The surface that this binder covers is a helical face of a carboxymuconolactone decarboxylase family protein from Burkholderiaceae, where exposed aromatic and aliphatic side chains lie among polar and charged ones. The binder is an antibody Fv. All structures and binding effects described here come from computation, and none has been measured.

Target sequence: MRPRLAPRDRSLVTVSALVANGQVGQIPYHLNRAMDNGLTRDDASEVLTQLAFYAGWPNVFSAMPAFKDVFAKRS

Starting design: VH: QVQLVQSGAEVKKPGSSVKVSCKASGGTSKKFAIGWVRQAPGQGLEWVGSVFNIPGTANYARKFQGRVTITADKSSNIAYMELTSLRFEDTAVYYCARGDRKRVWFAIGLLASYMDVWGQGTTVTVSS VL: QSALTQPPSASGSPGQSVTISCTGTYNENVVIEYVSWYQQHAGKVPKLMIFEVNKRPSGVPDRFSGSKSGNTASLTVSGLQAEDEADYYCSSLPRSNAHMVFGGGTKLTVL

Structure prediction before any mutation:
């Protein structure tokens, strides 16, 4: 299978879908992959804020602990 | 360090409008949320609304929906809160507040749970 | 009907400890993990004392500490001093939206 998106962009799409669907358990793996491929902490925070506006606050609030934990472990 | 300086006290008649400004200076972050909190005489703190540094992202407390507009001008670093159809119970001190981006993990944290920089307050008095 | 309930008052003697509670009582949708605590002396602007349950901003003494258990957050002030006499407010969010909520406030008296 040949990817058409850069690894960063592909991981960002995957994380966004996981957040929007409330699939919190898979977020750490894919968020770490996105960040390994250049997604910054600030970028990830803006993604959450954007998704809150379009995908709803409940799913973003459920995702926030996973994002916070990934950020803490990478500092 | 970020400082928030608000416009001066206002005396307004019932049914009129007030627009309070909040100028930020000294900060280095371009990503912020500005919250507005009021306190009537002898009463507790009450959230009015907030705006994010993302176009179209204002949130208002239900009791103010339809009467309040909160905006931010990124070019001047001034946020505004306009409250219309003023009532006697709108008499209060109105504060703007925000978090320092360097101490907060997320934009949501700045909005929701972290207001460490407060303006001096603007007294709005509604009387006839 | 606040989503966060605080006792209206609390008191302690100098050198003692006092704990102020903040309980999510409305529909239990409040996200306790993002509770903040504010101190307000009479006639002054509020000051952030605790955020994210138990984190202190720089310049806040370590005798101010926060914790949570279940749906209740707590502010503990140890080694009470006269200047700790103030109103204390907790704040957080409903899970359903980003509409900030304050507790009703607790007047702390130092005896």
């Amino acid at each position: 299978m040949r990817p058409r998106l850069a690894p960063r962009d592909r991981s960002l799409v995957t994380v966004s879908a996981l957040v929007a669907n409330g699939q919190v358990g898979q977020i750490p793996y894919h968020l770490n992959r996105a960040m390994d491929n250049g997604l910054t902490r600030d970028d990830a925070s803006e993604v959450l804020t954007q998704l809150a506006f379009y995908a709803g606050w409940p799913n973003v609030f459920s995702a926030m602990p996973a994002f916070k934990d990934v950020f803490a472990k990478r500092s | 360090q970020v400082q928030l300086v608000q416009s001066g006290a206002e005396v307004k008649k019932p049914g009129s409008s007030v627009k309070v400004s909040c100028k930020a200076s000294g900060g280095t972050s371009k990503k912020f949320a500005i919250g507005w909190v009021r306190q009537a005489p002898g009463q507790g703190l009450e959230w009015v609304g907030s705006v994010f540094n993302i176009p179209g992202t204002a949130n208002y407390a239900r009791k103010f929906q339809g009467r309040v507009t909160i905006t931010a001008d990124k070019s001047s670093n001034i946020a505004y809160m306009e409250l219309t159809s003023l009532r006697f119970e709108d008499t209060a001190v109105y504060y703007c507040a925000r978090g320092d981006r360097k101490r907060v993990w997320f934009a949501i944290g700045l909005l929701a749970s972290y207001m460490d920089v407060w303006g001096q307050g603007t007294t709005v008095t509604v009387s006839s | 009907q606040s989503a966060l309930t605080q006792p209206p008052s609390a008191s302690g003697s100098p050198g003692q400890s006092v704990t102020i509670s903040c309980t999510g009582t409305y529909n239990e949708n409040v996200v306790i993990e993002y509770v903040s605590w504010y101190q307000q002396h009479a006639g002054k602007v509020p000051k952030l004392m605790i955020f994210e349950v138990n984190k202190r901003p720089s310049g806040v003494p370590d005798r101010f500490s926060g914790s949570k258990s279940g749906n209740t957050a707590s502010l503990t002030v140890s080694g009470l001093q006269a200047e700790d006499e103030a109103d204390y407010y907790c704040s957080s969010l409903p899970r359903s939206n980003a509409h900030m909520v304050f507790g009703g406030g607790t007047k702390l008296t130092v005896l």

Binder residues carry the prefix HC (heavy chain) or LC (light chain), and residues without a prefix belong to the target. Numbering runs sequentially along each chain. Each variant is built on and compared with the reference, the best design up to that point.

In the starting model, HC Lys31 and HC Arg101 form salt bridges with Glu46 and Asp42. CDR-H2 covers Thr49 and Phe53, CDR-H3 reaches Ser45, Leu48 and Trp57, and the light chain rests on Trp57, Phe61 and Met64.

## HC Thr57 and LC Ser96

Introducing HC p.Thr57Ser and LC p.Ser96Asn gives a decline in predicted binding. In the reference, HC Thr57 of CDR-H2 packs against Phe53, while LC Ser96 of CDR-L3 only grazes Trp57 and Pro58. Serine lacks threonine's methyl group and may cover the ring less well, but the variant cannot be placed reliably enough to check this.

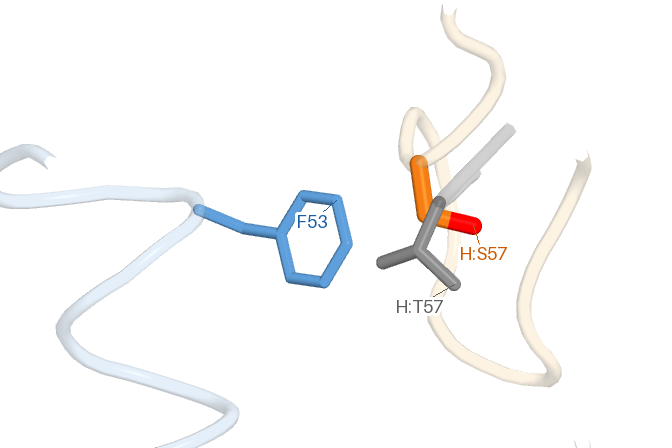
HC p.Thr57Ser beside Phe53, with the old side chain in gray, the new one in orange and the target in blue. Here and below, any dashes link polar atoms that lie close in one sampled model; a bond that most other predictions lack is treated as absent in the text.

## HC Ile108 and LC Arg95

The variant carrying HC p.Ile108Phe and LC p.Arg95Tyr is a weaker predicted binder than the reference. HC Ile108 of CDR-H3 lies against Trp57, and LC Arg95 of CDR-L3 brushes Trp57, Pro58 and Phe61. Two new rings could crowd this patch, although no dependable pose shows whether either does.

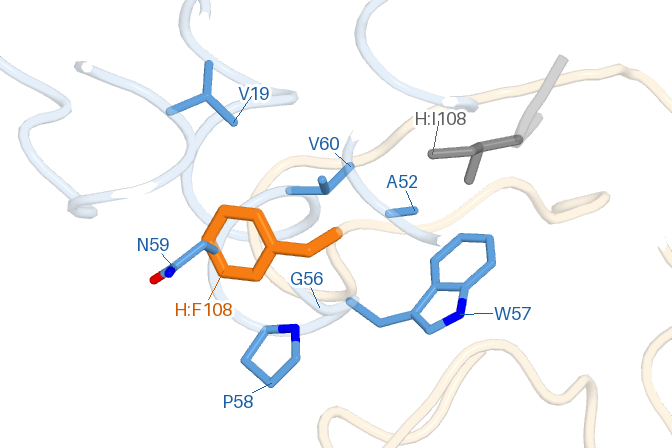
HC p.Ile108Phe superposed on the reference pose, near Ala52, Trp57 and Val60.

## HC Phe106 and LC Ala98

When HC p.Phe106Leu and LC p.Ala98Gly enter the binder, predicted affinity rises. HC Phe106 packs on Leu48, whereas the leucine settles among Met64, Phe67 and Phe71 and hydrogen-bonds to Ser45 through its backbone. Its flexible, branched side chain plausibly suits that nonpolar cluster.

LC Gly98 gives up most of the alanine's contact with Trp57, but the backbone of neighbouring LC Asn97 gains a hydrogen bond to that residue, and LC Arg95 now packs on Pro58. HC Ile54 takes over from HC Lys31 in packing against Glu46. The two contributions cannot be separated, and both replacements pass into the reference.

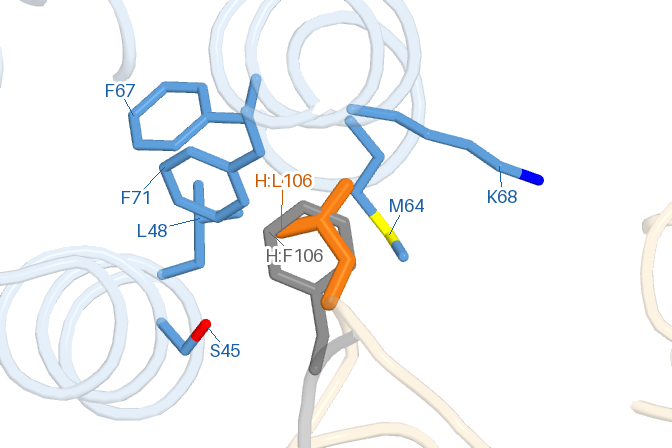
HC p.Phe106Leu with Ser45, Leu48, Met64, Phe67 and Phe71.

## LC Tyr34 and LC Arg95

After LC p.Tyr34Gly and LC p.Arg95Met, predicted affinity is much lower. LC Tyr34 of CDR-L1 covers Phe61 and Met64, and LC Arg95 lies on Pro58 and Phe61. Glycine removes an entire ring from this hydrophobic contact, a likely cost, but the pose becomes uncertain and the methionine's share is unknown.

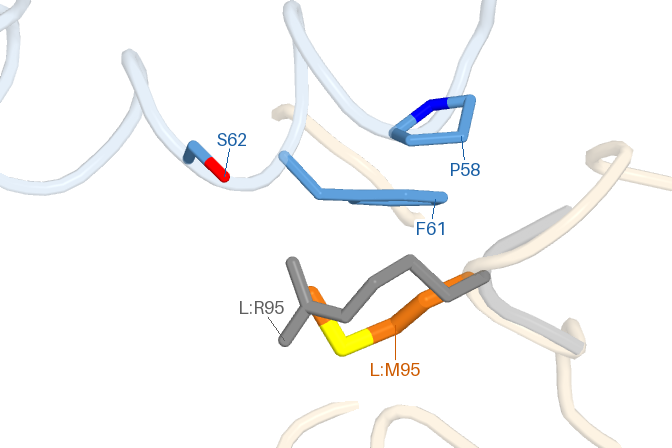
LC p.Arg95Met near Pro58, Phe61 and Ser62.

## HC Pro55 and HC Ile108

Once HC p.Pro55Lys and HC p.Ile108Leu are in the sequence, expected affinity drops sharply. HC Pro55 scarcely meets Gln50, and HC Ile108 now packs on Thr49. Proline and β-branched isoleucine both restrict the backbone, so loop shape may suffer, though the variant yields no trustworthy pose to confirm it.

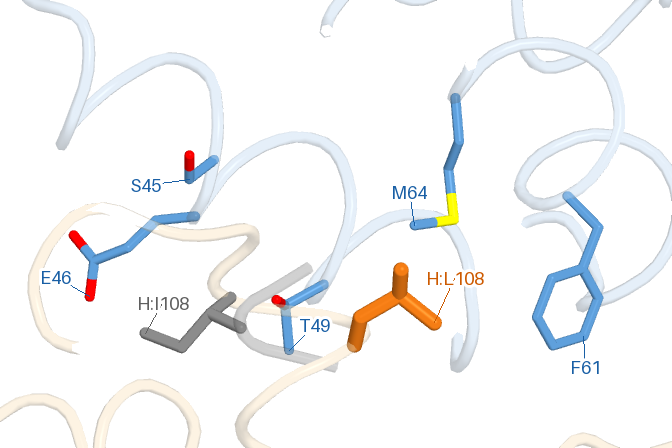
HC p.Ile108Leu superposed on the reference pose, near Ser45, Glu46 and Thr49.

## HC Phe52 and HC Thr57

Introducing HC p.Phe52Tyr and HC p.Thr57Lys into CDR-H2 gives an improvement in predicted binding. The tyrosine keeps the phenylalanine's packing on Thr49 and Phe53. The lysine retains the threonine's contact with Phe53 and extends to Tyr54, probably because its long methylene chain can lie along aromatic rings.

The pose also shifts. HC Lys31 regains packing on Glu46 and HC Leu111 meets Leu48 and Thr49, while HC Ile54, HC Trp105 and HC Leu106 leave Thr49, Phe71 and Met64, respectively. The gain belongs to the pair, and both are retained.

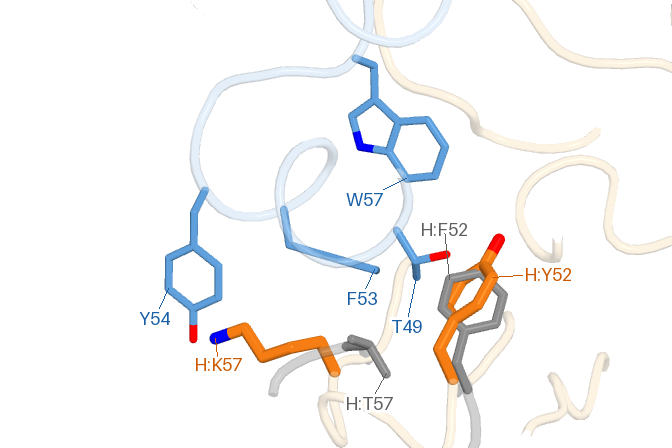
HC p.Phe52Tyr and HC p.Thr57Lys with Thr49, Phe53, Tyr54 and Trp57.

## HC Ala107

As a variant of the reference, HC p.Ala107Val is predicted to bind about equally well. The alanine in CDR-H3 skims Arg41 and Lys68, and the valine skims Met64, so the added methyl groups find little to bury. LC Arg95 gains a hydrogen bond to the backbone of Pro58 without evident benefit, and the alanine stays.

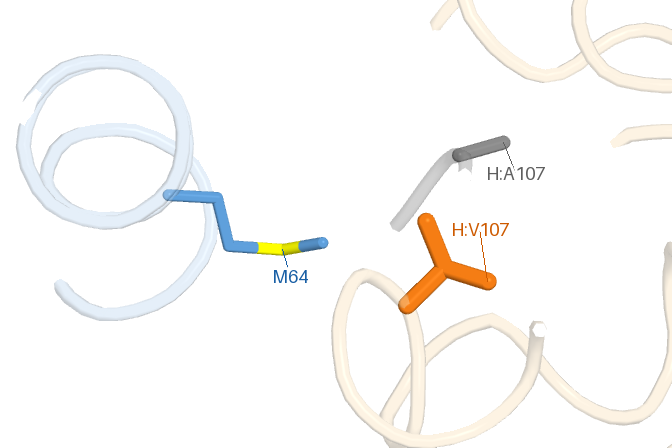
HC p.Ala107Val near Met64, with the earlier binder superposed on the new pose.

## HC Gly109

When HC p.Gly109Phe is placed in CDR-H3, computed affinity rises. The glycine lightly touches Ser45, and the phenylalanine makes no consistent contact with the target in this model. Elsewhere, HC Pro55 gains packing on Phe53 and HC Leu111 loses Met64. These contacts do not explain the gain, which may reflect a less flexible loop. The replacement joins the reference.

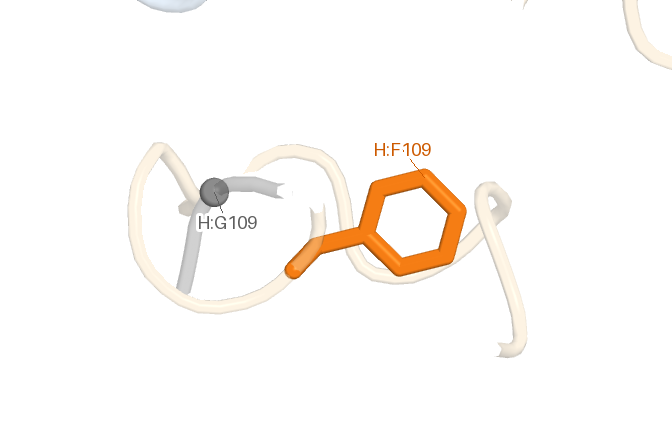
HC p.Gly109Phe with the earlier binder superposed on the new pose, and no target residue near enough to draw.

## LC Arg95 and LC Asn97

After LC p.Arg95Lys and LC p.Asn97Leu, predicted affinity is far lower. LC Arg95 packs on Phe61, whereas the lysine only brushes it, Trp57 and Pro58, so keeping the charge does not keep the contact. The leucine loses the hydrogen bond from the LC Asn97 backbone to Trp57, and LC Val31 leaves Phe61. Since leucine has the same backbone groups, the lost bond suggests a displaced loop.

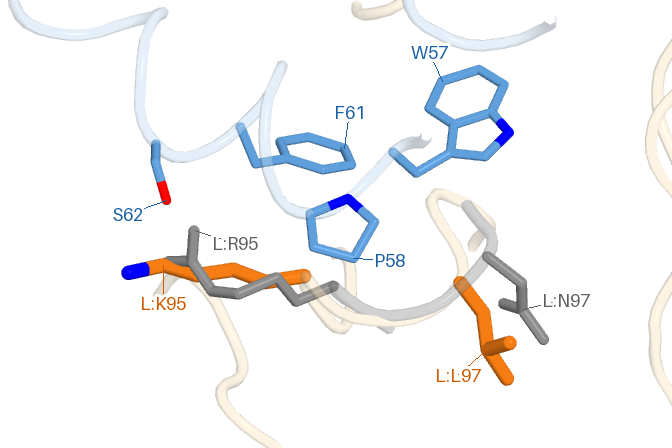
LC p.Arg95Lys and LC p.Asn97Leu with Trp57, Pro58 and Phe61.

## HC Leu111 and LC Gly98

With HC p.Leu111Ile and LC p.Gly98Arg in the sequence, expected affinity is greatly reduced. HC Leu111 of CDR-H3 packs on Thr49 and Trp57, and LC Gly98 sits at the edge of Trp57 and Phe61. Arginine brings bulk and charge toward these rings, while isoleucine moves a branch closer to the backbone. Either could disturb the fit, and no reliable pose distinguishes them.

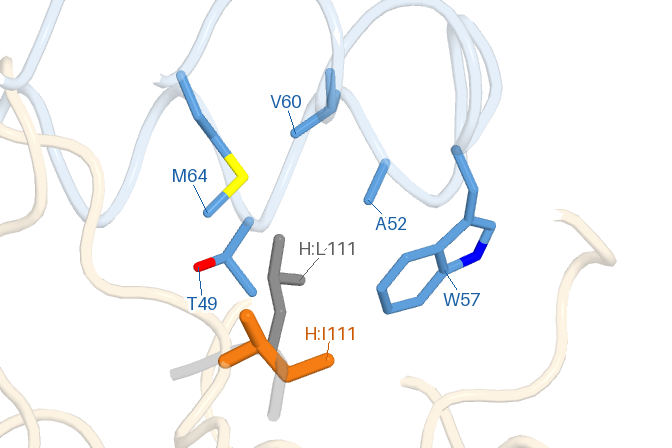
HC p.Leu111Ile superposed on the reference pose, near Thr49, Trp57 and Val60.

## LC Arg95 and LC Gly98

Introducing LC p.Arg95Ile and LC p.Gly98Leu gives a steep decline in predicted binding. The replacements remove the arginine that lies on Phe61 and enlarge the glycine beside Trp57 and Phe61, and the binder's placement becomes uncertain. Both variants with a large residue at LC 98 fare badly, which hints at limited space, although each carries a second change.

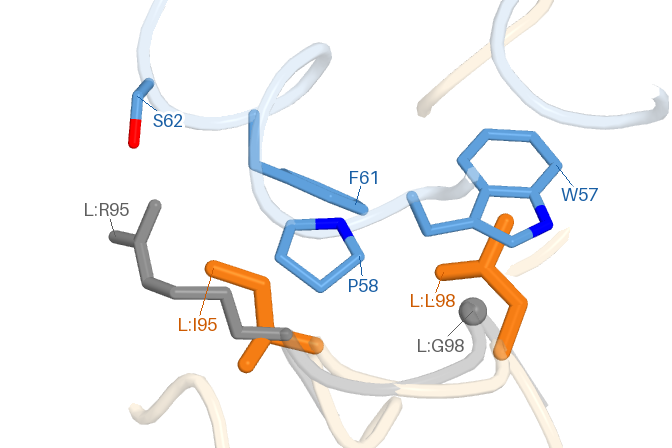
LC p.Arg95Ile and LC p.Gly98Leu near Trp57, Pro58 and Phe61.

## HC Ala107 and LC Asn97

The variant combining HC p.Ala107Val and LC p.Asn97Glu is a much weaker predicted binder. HC Ala107 now packs on Leu48, whereas the valine merely grazes Thr49. The glutamate loses the backbone hydrogen bond to Trp57, and both LC Val31 and LC Tyr34 come off Phe61, though HC Tyr52 gains Trp57. The valine's earlier neutrality points toward the glutamate, but only tentatively, because the reference has since changed.

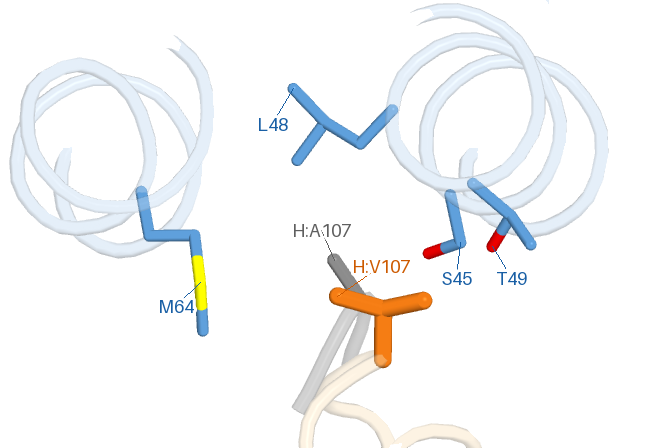
HC p.Ala107Val with Ser45, Leu48, Thr49 and Met64.

## HC Tyr52

When HC p.Tyr52Asn is made alone, predicted affinity falls. The tyrosine spans Thr49 and Phe53, but the asparagine reaches only Phe53. HC Asn59 also loses Phe53, while HC Leu106 gains packing on Ser45. A small amide apparently cannot cover both residues as phenylalanine and tyrosine do.

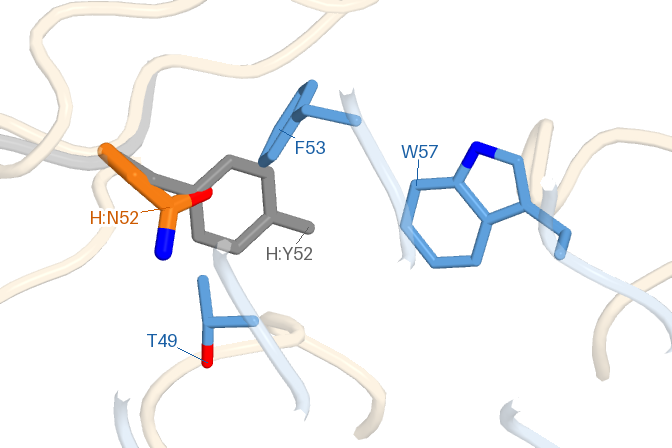
HC p.Tyr52Asn with Thr49, Phe53 and Trp57.

## HC Tyr52 and HC Ala58

After HC p.Tyr52Pro and HC p.Ala58Ser, computed affinity is far lower, and no credible pose remains. HC Ala58 has only marginal contact with Phe53. The proline is the likelier cause, since it removes the aromatic ring over Thr49 and Phe53 and may also distort CDR-H2.

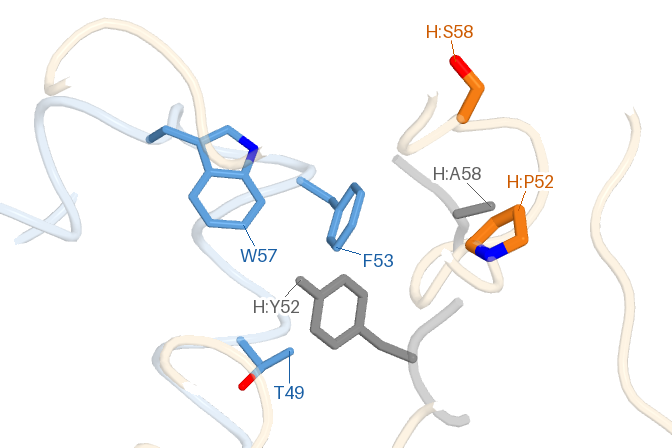
HC p.Tyr52Pro and HC p.Ala58Ser superposed on the reference pose, near Thr49, Phe53 and Trp57.

## HC Leu106

Once HC p.Leu106Tyr is in the sequence, expected affinity is essentially unchanged. In this reference the leucine has just a glancing contact with Ser45, and the tyrosine packs on Met64. The position seems to accept either kind of bulky side chain, and the leucine is kept.

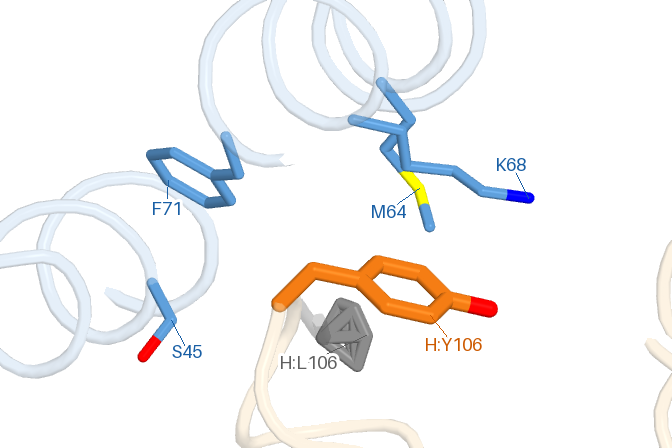
HC p.Leu106Tyr with Ser45, Met64, Lys68 and Phe71.

## LC Pro94 and LC Arg95

Introducing LC p.Pro94Leu and LC p.Arg95Phe gives a large improvement in predicted binding. The leucine, like the proline, hardly touches Phe61. The phenylalanine keeps the arginine's packing on Phe61 and adds Pro58, a proline ring being a good partner for an aromatic face. HC Ile108 gains a backbone-to-backbone hydrogen bond with Ser45, while HC Asn59 leaves Phe53.

Removing the proline may help the loop present the ring, but neither replacement is tested alone. The earlier variant with tyrosine at LC 95 loses ground, though it retains LC Pro94 and also alters HC Ile108. Both new residues are carried forward.

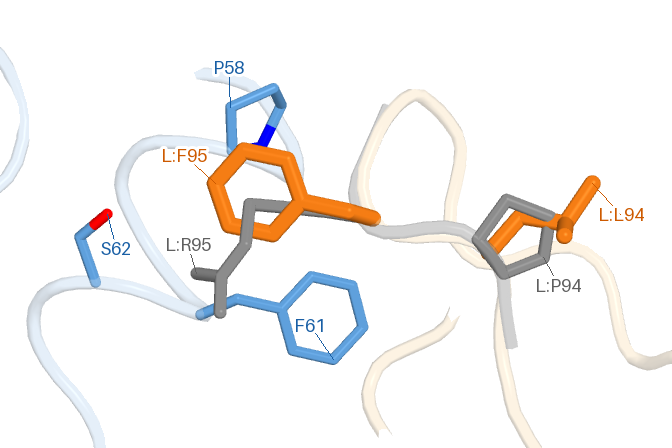
LC p.Pro94Leu and LC p.Arg95Phe with Pro58, Phe61 and Ser62.

## Requirements of the target surface

This last variant is the best overall, with a confidently modelled interface and far better predicted binding than the start. It carries HC p.Phe52Tyr, p.Thr57Lys, p.Phe106Leu and p.Gly109Phe, together with LC p.Pro94Leu, p.Arg95Phe and p.Ala98Gly.

Final design: VH: QVQLVQSGAEVKKPGSSVKVSCKASGGTSKKFAIGWVRQAPGQGLEWVGSVYNIPGKANYARKFQGRVTITADKSSNIAYMELTSLRFEDTAVYYCARGDRKRVWLAIFLLASYMDVWGQGTTVTVSS VL: QSALTQPPSASGSPGQSVTISCTGTYNENVVIEYVSWYQQHAGKVPKLMIFEVNKRPSGVPDRFSGSKSGNTASLTVSGLQAEDEADYYCSSLLFSNGHMVFGGGTKLTVL

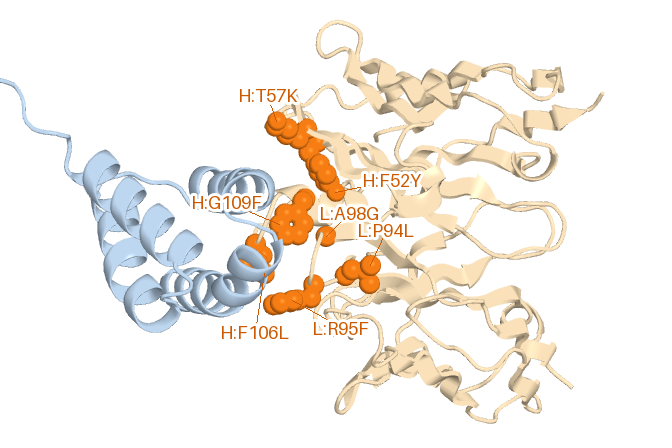
The final complex, with the target in pale blue, the binder in pale orange and side chains that differ from the start as orange spheres.

The predictions favor broad nonpolar coverage of the helices. An aromatic ring at HC 52 covers Phe53, and the long HC Lys57 packs on Phe53 and Tyr54 and hydrogen-bonds to the latter. A bulky residue at HC 106 faces Leu48, Met64, Phe67 and Phe71. HC Phe109, although unengaged when introduced, lies against Thr49, Trp57, Val60, Phe61 and Met64 in the final model. LC Val31, LC Tyr34, LC Leu93 and LC Phe95 surround Phe61, with the last also covering Pro58.

The favored polar contacts are backbone hydrogen bonds from CDR-H3 to Ser45 and Thr49 and from LC Asn97 to Trp57, plus salt bridges from HC Lys31 to Asp42 and Glu46 and from LC Glu52 to Lys68.

The predictions argue most directly against losing the ring at HC 52. On the weaker evidence of paired replacements, they also discourage stripping LC Tyr34, replacing HC Ile108 or LC Asn97, and putting a large side chain at LC 98.